# Minibinder design against carbon monoxide dehydrogenase subunit G

The target is carbon monoxide dehydrogenase subunit G from Pseudomonadota.

Target sequence: MQLSEDHILPAPRDDVWAALHDPDVLRDCIPGCTELVAEGDDTLHASVTTKIGPVKATFKGTVSFSEERPPESFVLGGEGKGGVAGFAKGQAHIFLDEHPAGTLLRYEVEVKLGGKLAQLGSRLIASTSRKLSAQFFESFAARFQQQDR

Starting binder sequence: GPPLPPEELKELVEEAIRLAFSFIAAAARLRGRRVSFEDDVEVSGPAEPEEIVQEIFMQALFTGFALVSQ

Predicted structure:
């Protein structure tokens, strides 16, 4: 599965980069996020709750940092294995480029799935990714919104 | 597809969440990050699994990417 989208944000690249690394911004933009707090200098605690039909799921996570990143781009890559039923493997690239109207944010995602999750079909996964991305970037862009009227 | 009873739907959702977290943990390790995740899934009735499981998987994956990009 490969997904890519572009977003033009009406702000300088350094401001976009800073916002992407601001826990308050992420808390406001991640769908269903109920908690995102820093602990000390190097740890974040997050809680996300989502309800879809009869299913309510809560995710809680702790992330610890050890590196700083430049404002140009960053790359996520990895390989995970699930329980008995599956695996996920892939990478995501996010690029920030200068644009006459501000910043061009581009992302490219490649993911391969196996097991039960792969049986649900890649088309549904693509449409869900676009929905989540649109929700995130609609909220994100609103922080920089400059409407042309 | 046909609705799944709550027990089967819960298991499938939990497996999807843990798959997403396993992927995020692997990605985080490549960036010098350490992550720890927990899930709690409640299912109050039967439903068709396709859209629900997919949305929850992608939300877990998306959230994990956003967090480890810090």
């Amino acid at each position: 599965m490969q997904l890519s989208e572009d977003h033009i944000l009406p702000a300088p690249r350094d401001d976009v980069w800073a916002a992407l690394h601001d826990p308050d911004v992420l808390r406001d933009c991640i769908p269903g996020c109920t908690e995102l707090v820093a602990e000390g200098d190097d740890t974040l605690h997050a809680s996300v709750t989502t309800k879809i039909g009869p299913v309510k799921a809560t995710f809680k996570g702790t992330v610890s940092f050890s590196e700083e990143r430049p404002p140009e781009s960053f790359v996520l890559g990895g390989e995970g294995k699930g329980g008995v039923a599956g695996f996920a493997k892939g990478q995501a690239h996010i690029f920030l480029d200068e644009h006459p109207a501000g910043t061009l944010l581009r992302y490219e995602v490649e993911v391969k799935l196996g097991g039960k999750l792969a049986q649900l079909g890649s088309r549904l996964i693509a449409s869900t990714s676009r929905k989540l991305s649109a929700q995130f970037f609609e909220s994100f862009a609103a922080r920089f919104q400059q409407q042309d009227r | 597809g046909p609705p799944l009873p709550p027990e089967e739907l819960k298991e499938l959702v939990e497996e999807a969440i843990r798959l997403a977290f396993s992927f995020i943990a692997a990605a985080a390790r490549l960036r010098g990050r350490r992550v720890s995740f927990e899930d709690d899934v409640e299912v109050s009735g039967p439903a068709e699994p396709e859209e629900i499981v997919q949305e929850i998987f992608m939300q877990a994956l998306f959230t994990g990417f956003a967090l480890v990009s810090q």

All structures and effects on binding described here are predictions, not measurements.

## Trial 1: p.Asp40Glu and p.Gln54Ser

What happens when an acid on the binder's strand lengthens and a glutamine on its second helix shortens?

The pair is predicted to strengthen binding and becomes the parent, the design on which further changes are made. Glu40 keeps the backbone hydrogen bond to target Thr58. Ser54 still rests against target Leu124 but no longer reaches Ile125. These contacts do not explain the gain.

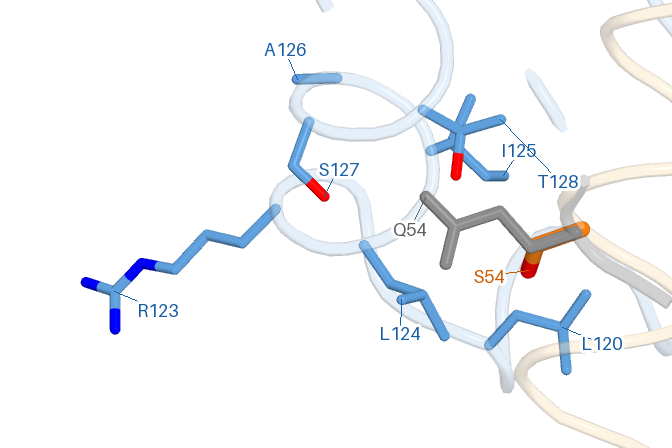
The change p.Gln54Ser near target Leu124, Ile125 and Thr128, with the old side chain gray, the new one orange and target residues blue. Throughout, dashed lines are the polar contacts of just the one model drawn; some don't hold up in repeat predictions, and the text doesn't count them.

## Trial 2: p.Ser22Lys, p.Val41Ser, p.Glu42Ala and p.Ala60Arg

How do two long, basic helix residues combine with two smaller strand residues?

The variant scores far below the parent, yields no reliable bound structure and is dropped. In the parent, Ser22 and Val41 only graze the target, Glu42 pairs with the backbone of target Lys56, and Ala60 lies against target Phe59. Arginine may be too bulky for that last site, though its effect is not isolated.

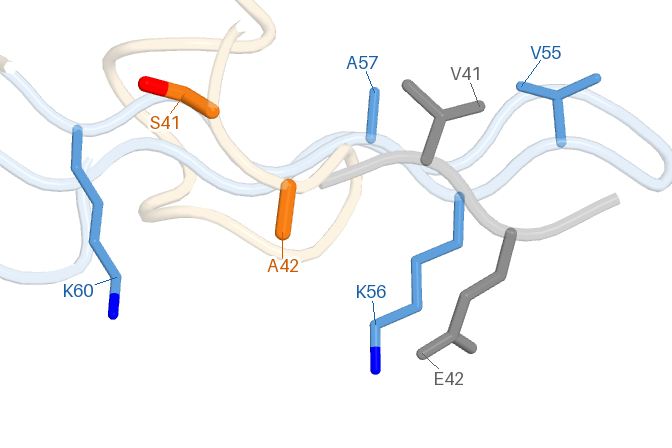
The changes p.Glu42Ala and p.Val41Ser, overlaid on the parent's pose, near target Val55, Lys56 and Ala57.

## Trial 3: p.Phe23Met

What does a flexible chain do in place of a ring on the first helix?

It brings a predicted gain and is carried forward. Met23 keeps contact with target Gly78, Glu79 and Lys89, gives up Gly77 and Gly90, and reaches Ala88. Methionine may adapt better to these glycine-rich strands while remaining nonpolar.

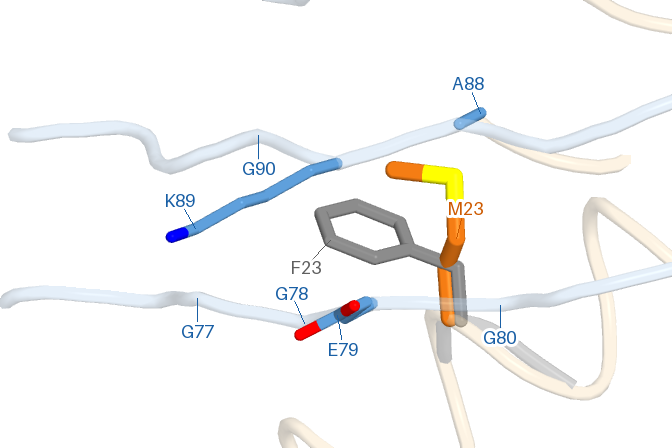
The change p.Phe23Met beside target Gly78, Glu79, Ala88 and Lys89.

## Trial 4: p.Glu14Arg

Does reversing a charge on the first helix matter?

Predicted binding is essentially unchanged, so the parent keeps Glu14. Neither side chain makes a consistent target contact, which probably explains the indifference.

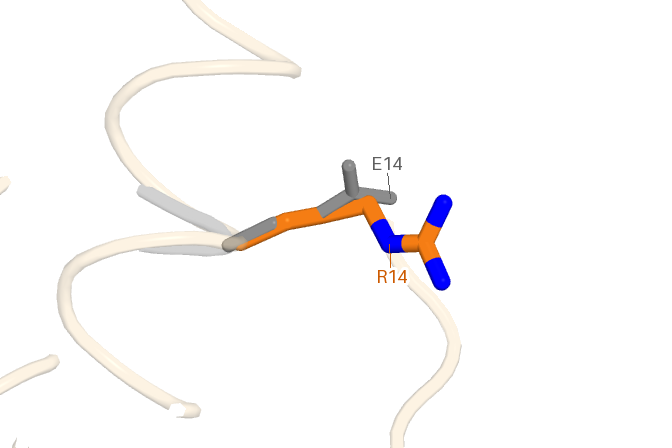
The change p.Glu14Arg, with no target residue close enough to draw.

## Trial 5: p.Glu38Met and p.Phe62Ala

What follows from adding methionine to the strand and removing a ring from the second helix?

The variant underperforms in silico and is set aside. Met38 keeps the backbone bond to target Lys60 and also leans against that residue. Ala62 loses the hold that Phe62 has on target Leu132, Ser133 and Phe136. Uncovering this largely nonpolar patch is the likelier cause.

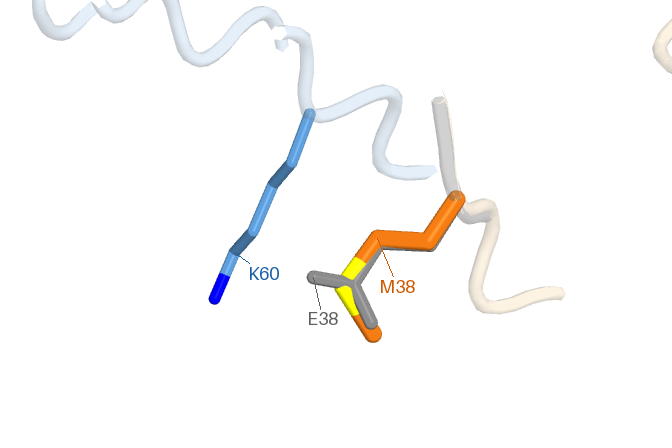
The change p.Glu38Met beside target Lys60.

## Trial 6: p.Phe57Leu, p.Gln59Arg and p.Leu67Asp

How does the second helix respond to a smaller hydrophobic residue and two new charges?

The predicted loss is large, and the parent stays. Leu57 retains target Leu113 but loses Leu117. Arg59 still hydrogen-bonds to target Thr50, but no longer to the Pro31 backbone. Asp67 keeps target Val63 while losing Leu36 and Ala46. A carboxylate among such nonpolar residues is probably costly, although any of the changes could contribute.

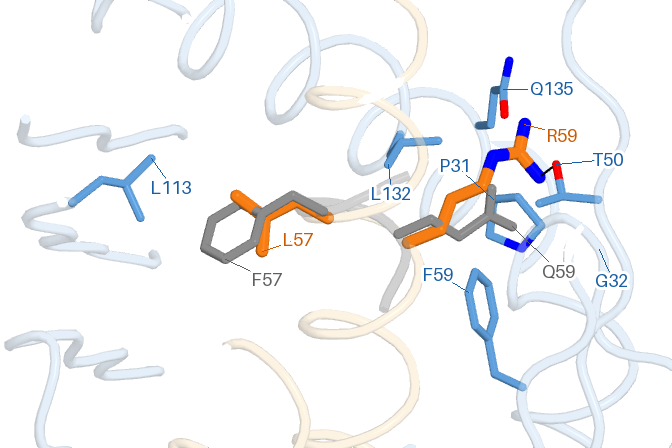
The changes p.Gln59Arg and p.Phe57Leu near target Pro31, Thr50, Leu113 and Leu132.

## Trial 7: p.Leu12Glu

What does an acid do in place of a leucine on the first helix?

It scores about level with the parent and is not adopted in this trial. Like leucine, Glu12 lies against target Lys116, and it adds a salt bridge to it. The cost of pulling water away from the charges may offset their attraction.

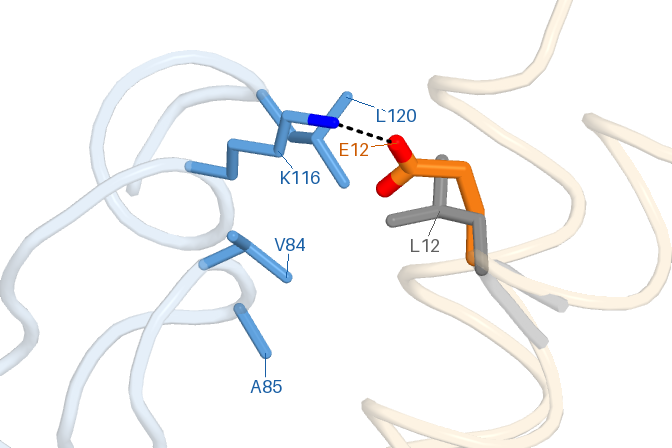
The change p.Leu12Glu near target Lys116 and Leu120.

## Trial 8: p.Arg31Glu, p.Glu40Arg and p.Gly45Ser

What comes of two charge reversals and a serine in a loop?

The prediction hardly moves, and none is kept. On the first helix, Glu31 gives up arginine's contacts with target Phe74 and Leu76. Arg40 preserves the backbone bond to target Thr58, while Ser45, like glycine, only brushes target Pro54. The effects may be small or may cancel.

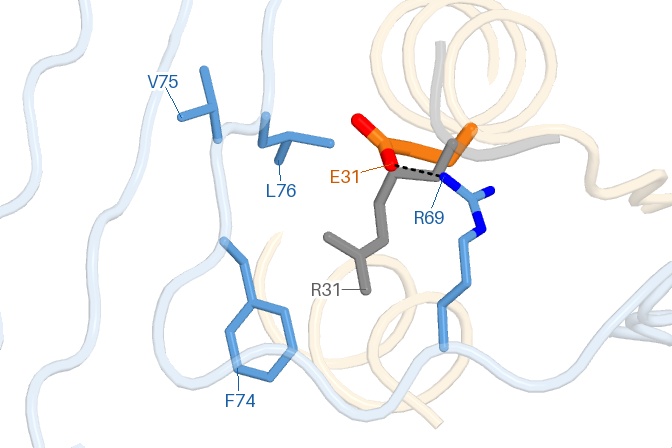
The change p.Arg31Glu near target Arg69, Phe74, Val75 and Leu76.

## Trial 9: p.Leu30Arg, p.Ser36Arg and p.Asp39Phe

How does the binder fare with two more arginines and a ring replacing an acid?

It outperforms the parent in silico, and all three changes carry forward. Arg30, on the first helix, remains at the fringe of target Gly77. On the strand, Arg36 keeps the backbone bond to target Thr62, and Phe39 skims target Phe59 as well as Thr58. Such modest differences leave the gain unexplained.

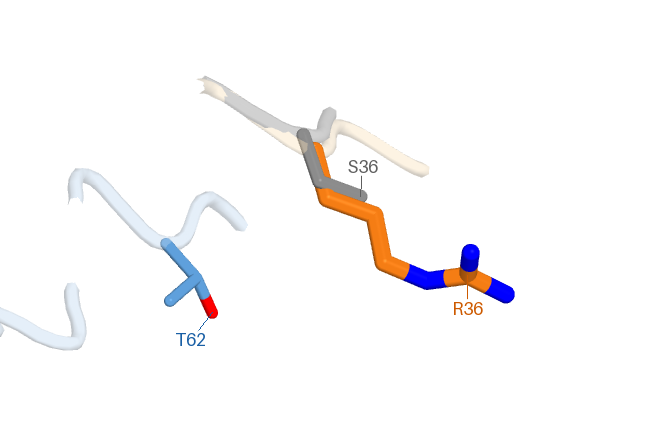
The change p.Ser36Arg beside target Thr62.

## Trial 10: p.Leu12Glu, p.Arg31Trp, p.Ile56Leu and p.Ala60Pro

What if the first helix takes glutamate and tryptophan, and the second leucine and proline?

Together they are predicted to stabilize the complex, giving a new parent. Glu12 again forms a salt bridge with target Lys116. Trp31 extends arginine's contact with target Leu76 to Pro71 and Val75. Leu56 trades target Phe59 for Thr50, while Pro60, like alanine, rests on target Phe59.

Since p.Leu12Glu alone is neutral on an earlier parent, the other changes are likelier sources of the gain, perhaps through better nonpolar packing. Proline often disrupts helices but appears to be tolerated here.

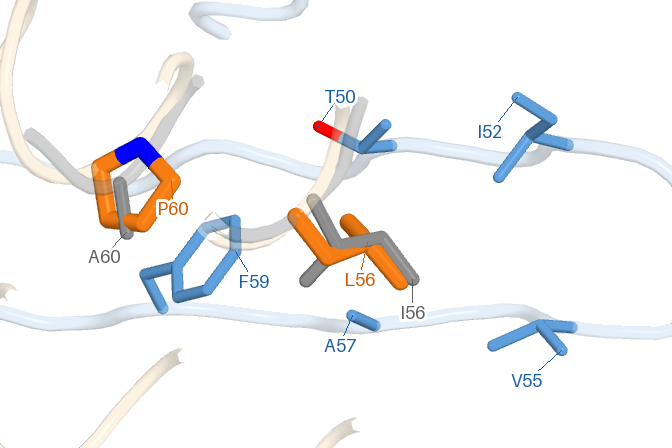
The changes p.Ile56Leu and p.Ala60Pro near target Thr50, Ile52, Val55, Ala57 and Phe59.

## Trial 11: p.Phe39Tyr

Does a hydroxyl on this strand ring make a difference?

There is no clear predicted gain or loss, so Phe39 stays. In the current parent it sits against target Phe59, which Tyr39 meets only lightly. Close contact here seems to contribute little.

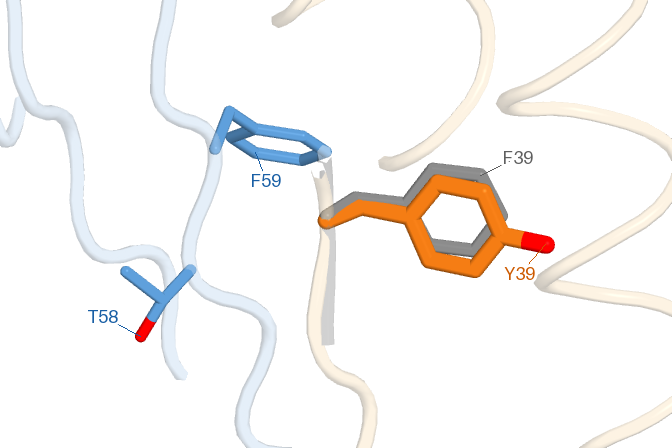
The change p.Phe39Tyr beside target Thr58 and Phe59.

## Trial 12: p.Arg34Gln, p.Glu38Trp and p.Glu51Trp

What happens when glutamine and two tryptophans replace charged residues?

The set is predicted to weaken binding greatly and is discarded. In the parent, Arg34 and Glu38 pair with the backbones of target Ser64 and Lys60, and Glu51, on the second helix, grazes target Ile52 and Leu124. The large rings might crowd the interface, but the variant's placement is too uncertain to tell.

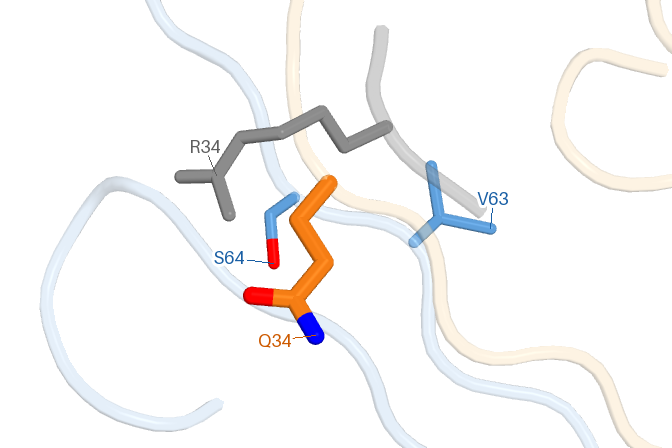
The change p.Arg34Gln, overlaid on the parent's pose, near target Val63 and Ser64.

## Trial 13: p.Glu38Ser

How much does a shorter side chain at this strand position matter?

The variant roughly matches the parent in silico, and Glu38 remains. Serine loses the packing against target Lys60 but keeps the backbone hydrogen bond, suggesting that the side-chain contact is dispensable.

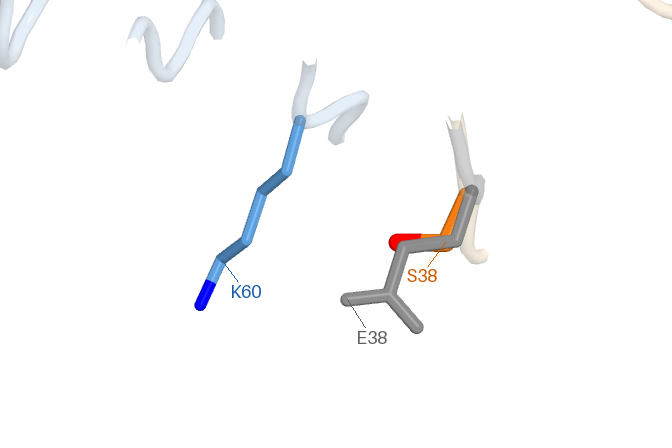
The change p.Glu38Ser beside target Lys60.

## Trial 14: p.Met23Gln and p.Val41Asn

What do amides do in place of two nonpolar side chains?

They are predicted to destabilize the complex severely, with no dependable binding arrangement, so the parent stands. Its Met23 covers target Gly78, Glu79, Ala88 and Lys89, and its Val41 lies at the edge of target Val55, Lys56 and Ala57. Either site may need nonpolar character. Both polar replacements of Val41 accompany large predicted losses, but neither is tested alone.

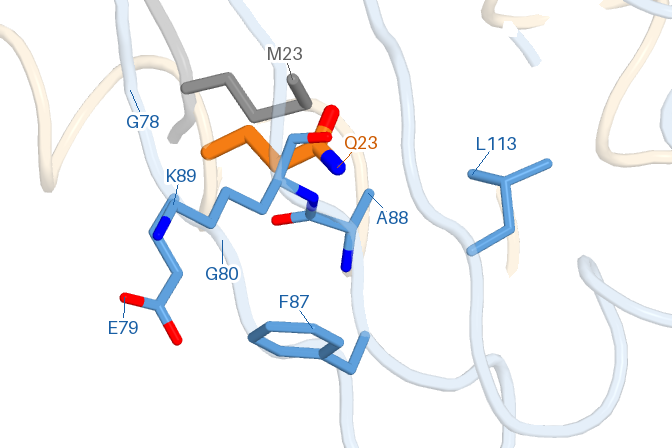
The change p.Met23Gln, overlaid on the parent's pose, near target Gly78, Glu79, Ala88 and Lys89.

## Trial 15: p.Glu15Met, p.Glu55Leu, p.Phe57Met and p.Val68Ala

What results from removing two acids and shrinking two hydrophobic residues in the helices?

This design scores far below the parent, cannot be placed reliably and is not kept. Glu15 and Val68 have little target contact in the parent. Glu55, however, forms a salt bridge with target Lys131, and Phe57 nestles against target Ala88, Leu113 and Leu117, making these two the more plausible sources of the loss.

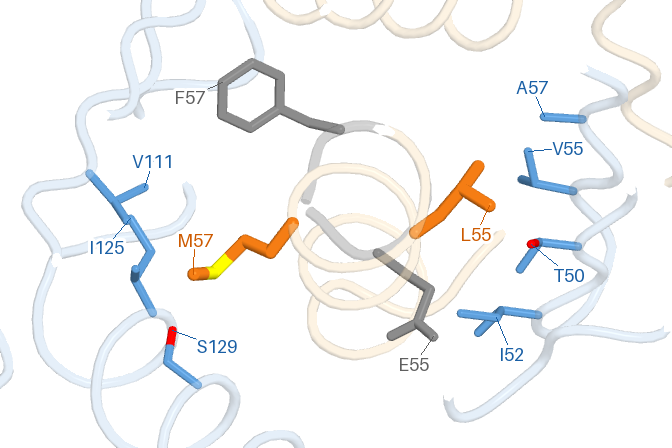
The changes p.Glu55Leu and p.Phe57Met with target Thr50, Ile52, Val111 and Ile125.

## Trial 16: p.Ala26Asn, p.Arg36Tyr, p.Glu51Phe and p.Phe62Tyr

How do an amide and three aromatic replacements affect the interface?

The result is a predicted loss, and the parent is retained. Asn26, on the first helix, gains a hydrogen bond to the backbone of target Glu79. Tyr36 keeps the pairing with target Thr62, and Phe51 settles against target Ile52. Tyr62 hydrogen-bonds to target Ser129 but loses Phe136. The new polar bonds may not repay that lost aromatic contact, which Ala62 also lacks in trial 5.

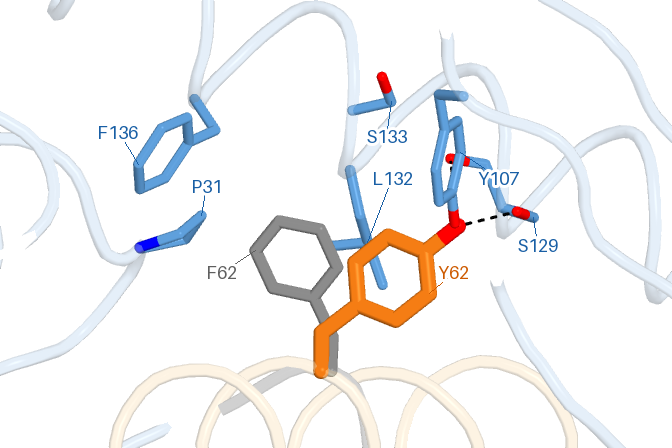
The change p.Phe62Tyr near target Ser129, Leu132, Ser133 and Phe136.

## The final design

The best design comes from trial 10. It scores far above the start, and its interface is predicted with confidence. It carries p.Leu12Glu, p.Phe23Met, p.Leu30Arg, p.Arg31Trp, p.Ser36Arg, p.Asp39Phe, p.Asp40Glu, p.Gln54Ser, p.Ile56Leu and p.Ala60Pro.

Final binder sequence: GPPLPPEELKEEVEEAIRLAFSMIAAAARRWGRRVRFEFEVEVSGPAEPEEIVSELFMQPLFTGFALVSQ

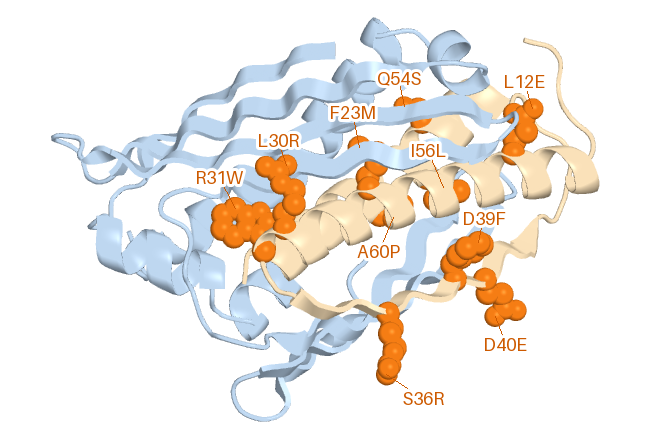
The final complex, with the target pale blue, the binder pale orange and side chains that differ from the start as orange spheres.

## What this target wants from a binder

The predictions favor a binder strand whose backbone, at positions 34, 36, 38, 40 and 42, pairs with the target from Ser64 to Lys56. Several of those side chains can vary while the pairing holds.

On the helices, they favor nonpolar packing. Flexible Met23 against the target's glycine-rich strands is the only gain traced to a single change. Grouped changes suggest keeping Trp31 by target Val75 and Leu76, Leu56 by target Ile52, Phe57 by target Leu113 and Leu117, Phe62 by target Phe136, and Leu67 by target Leu36 and Ala46. They also point to compact alanine or proline at 60, Glu55 for its salt bridge and Gln59 for its hydrogen bonding.

With the same caution about grouped changes, the predictions argue against polar residues at binder positions 23 and 41, charges at 59, 60 and 67, large rings at 38 and 51, and replacing Phe57 or Phe62. An added salt bridge or hydrogen bond does not by itself ensure stronger predicted binding.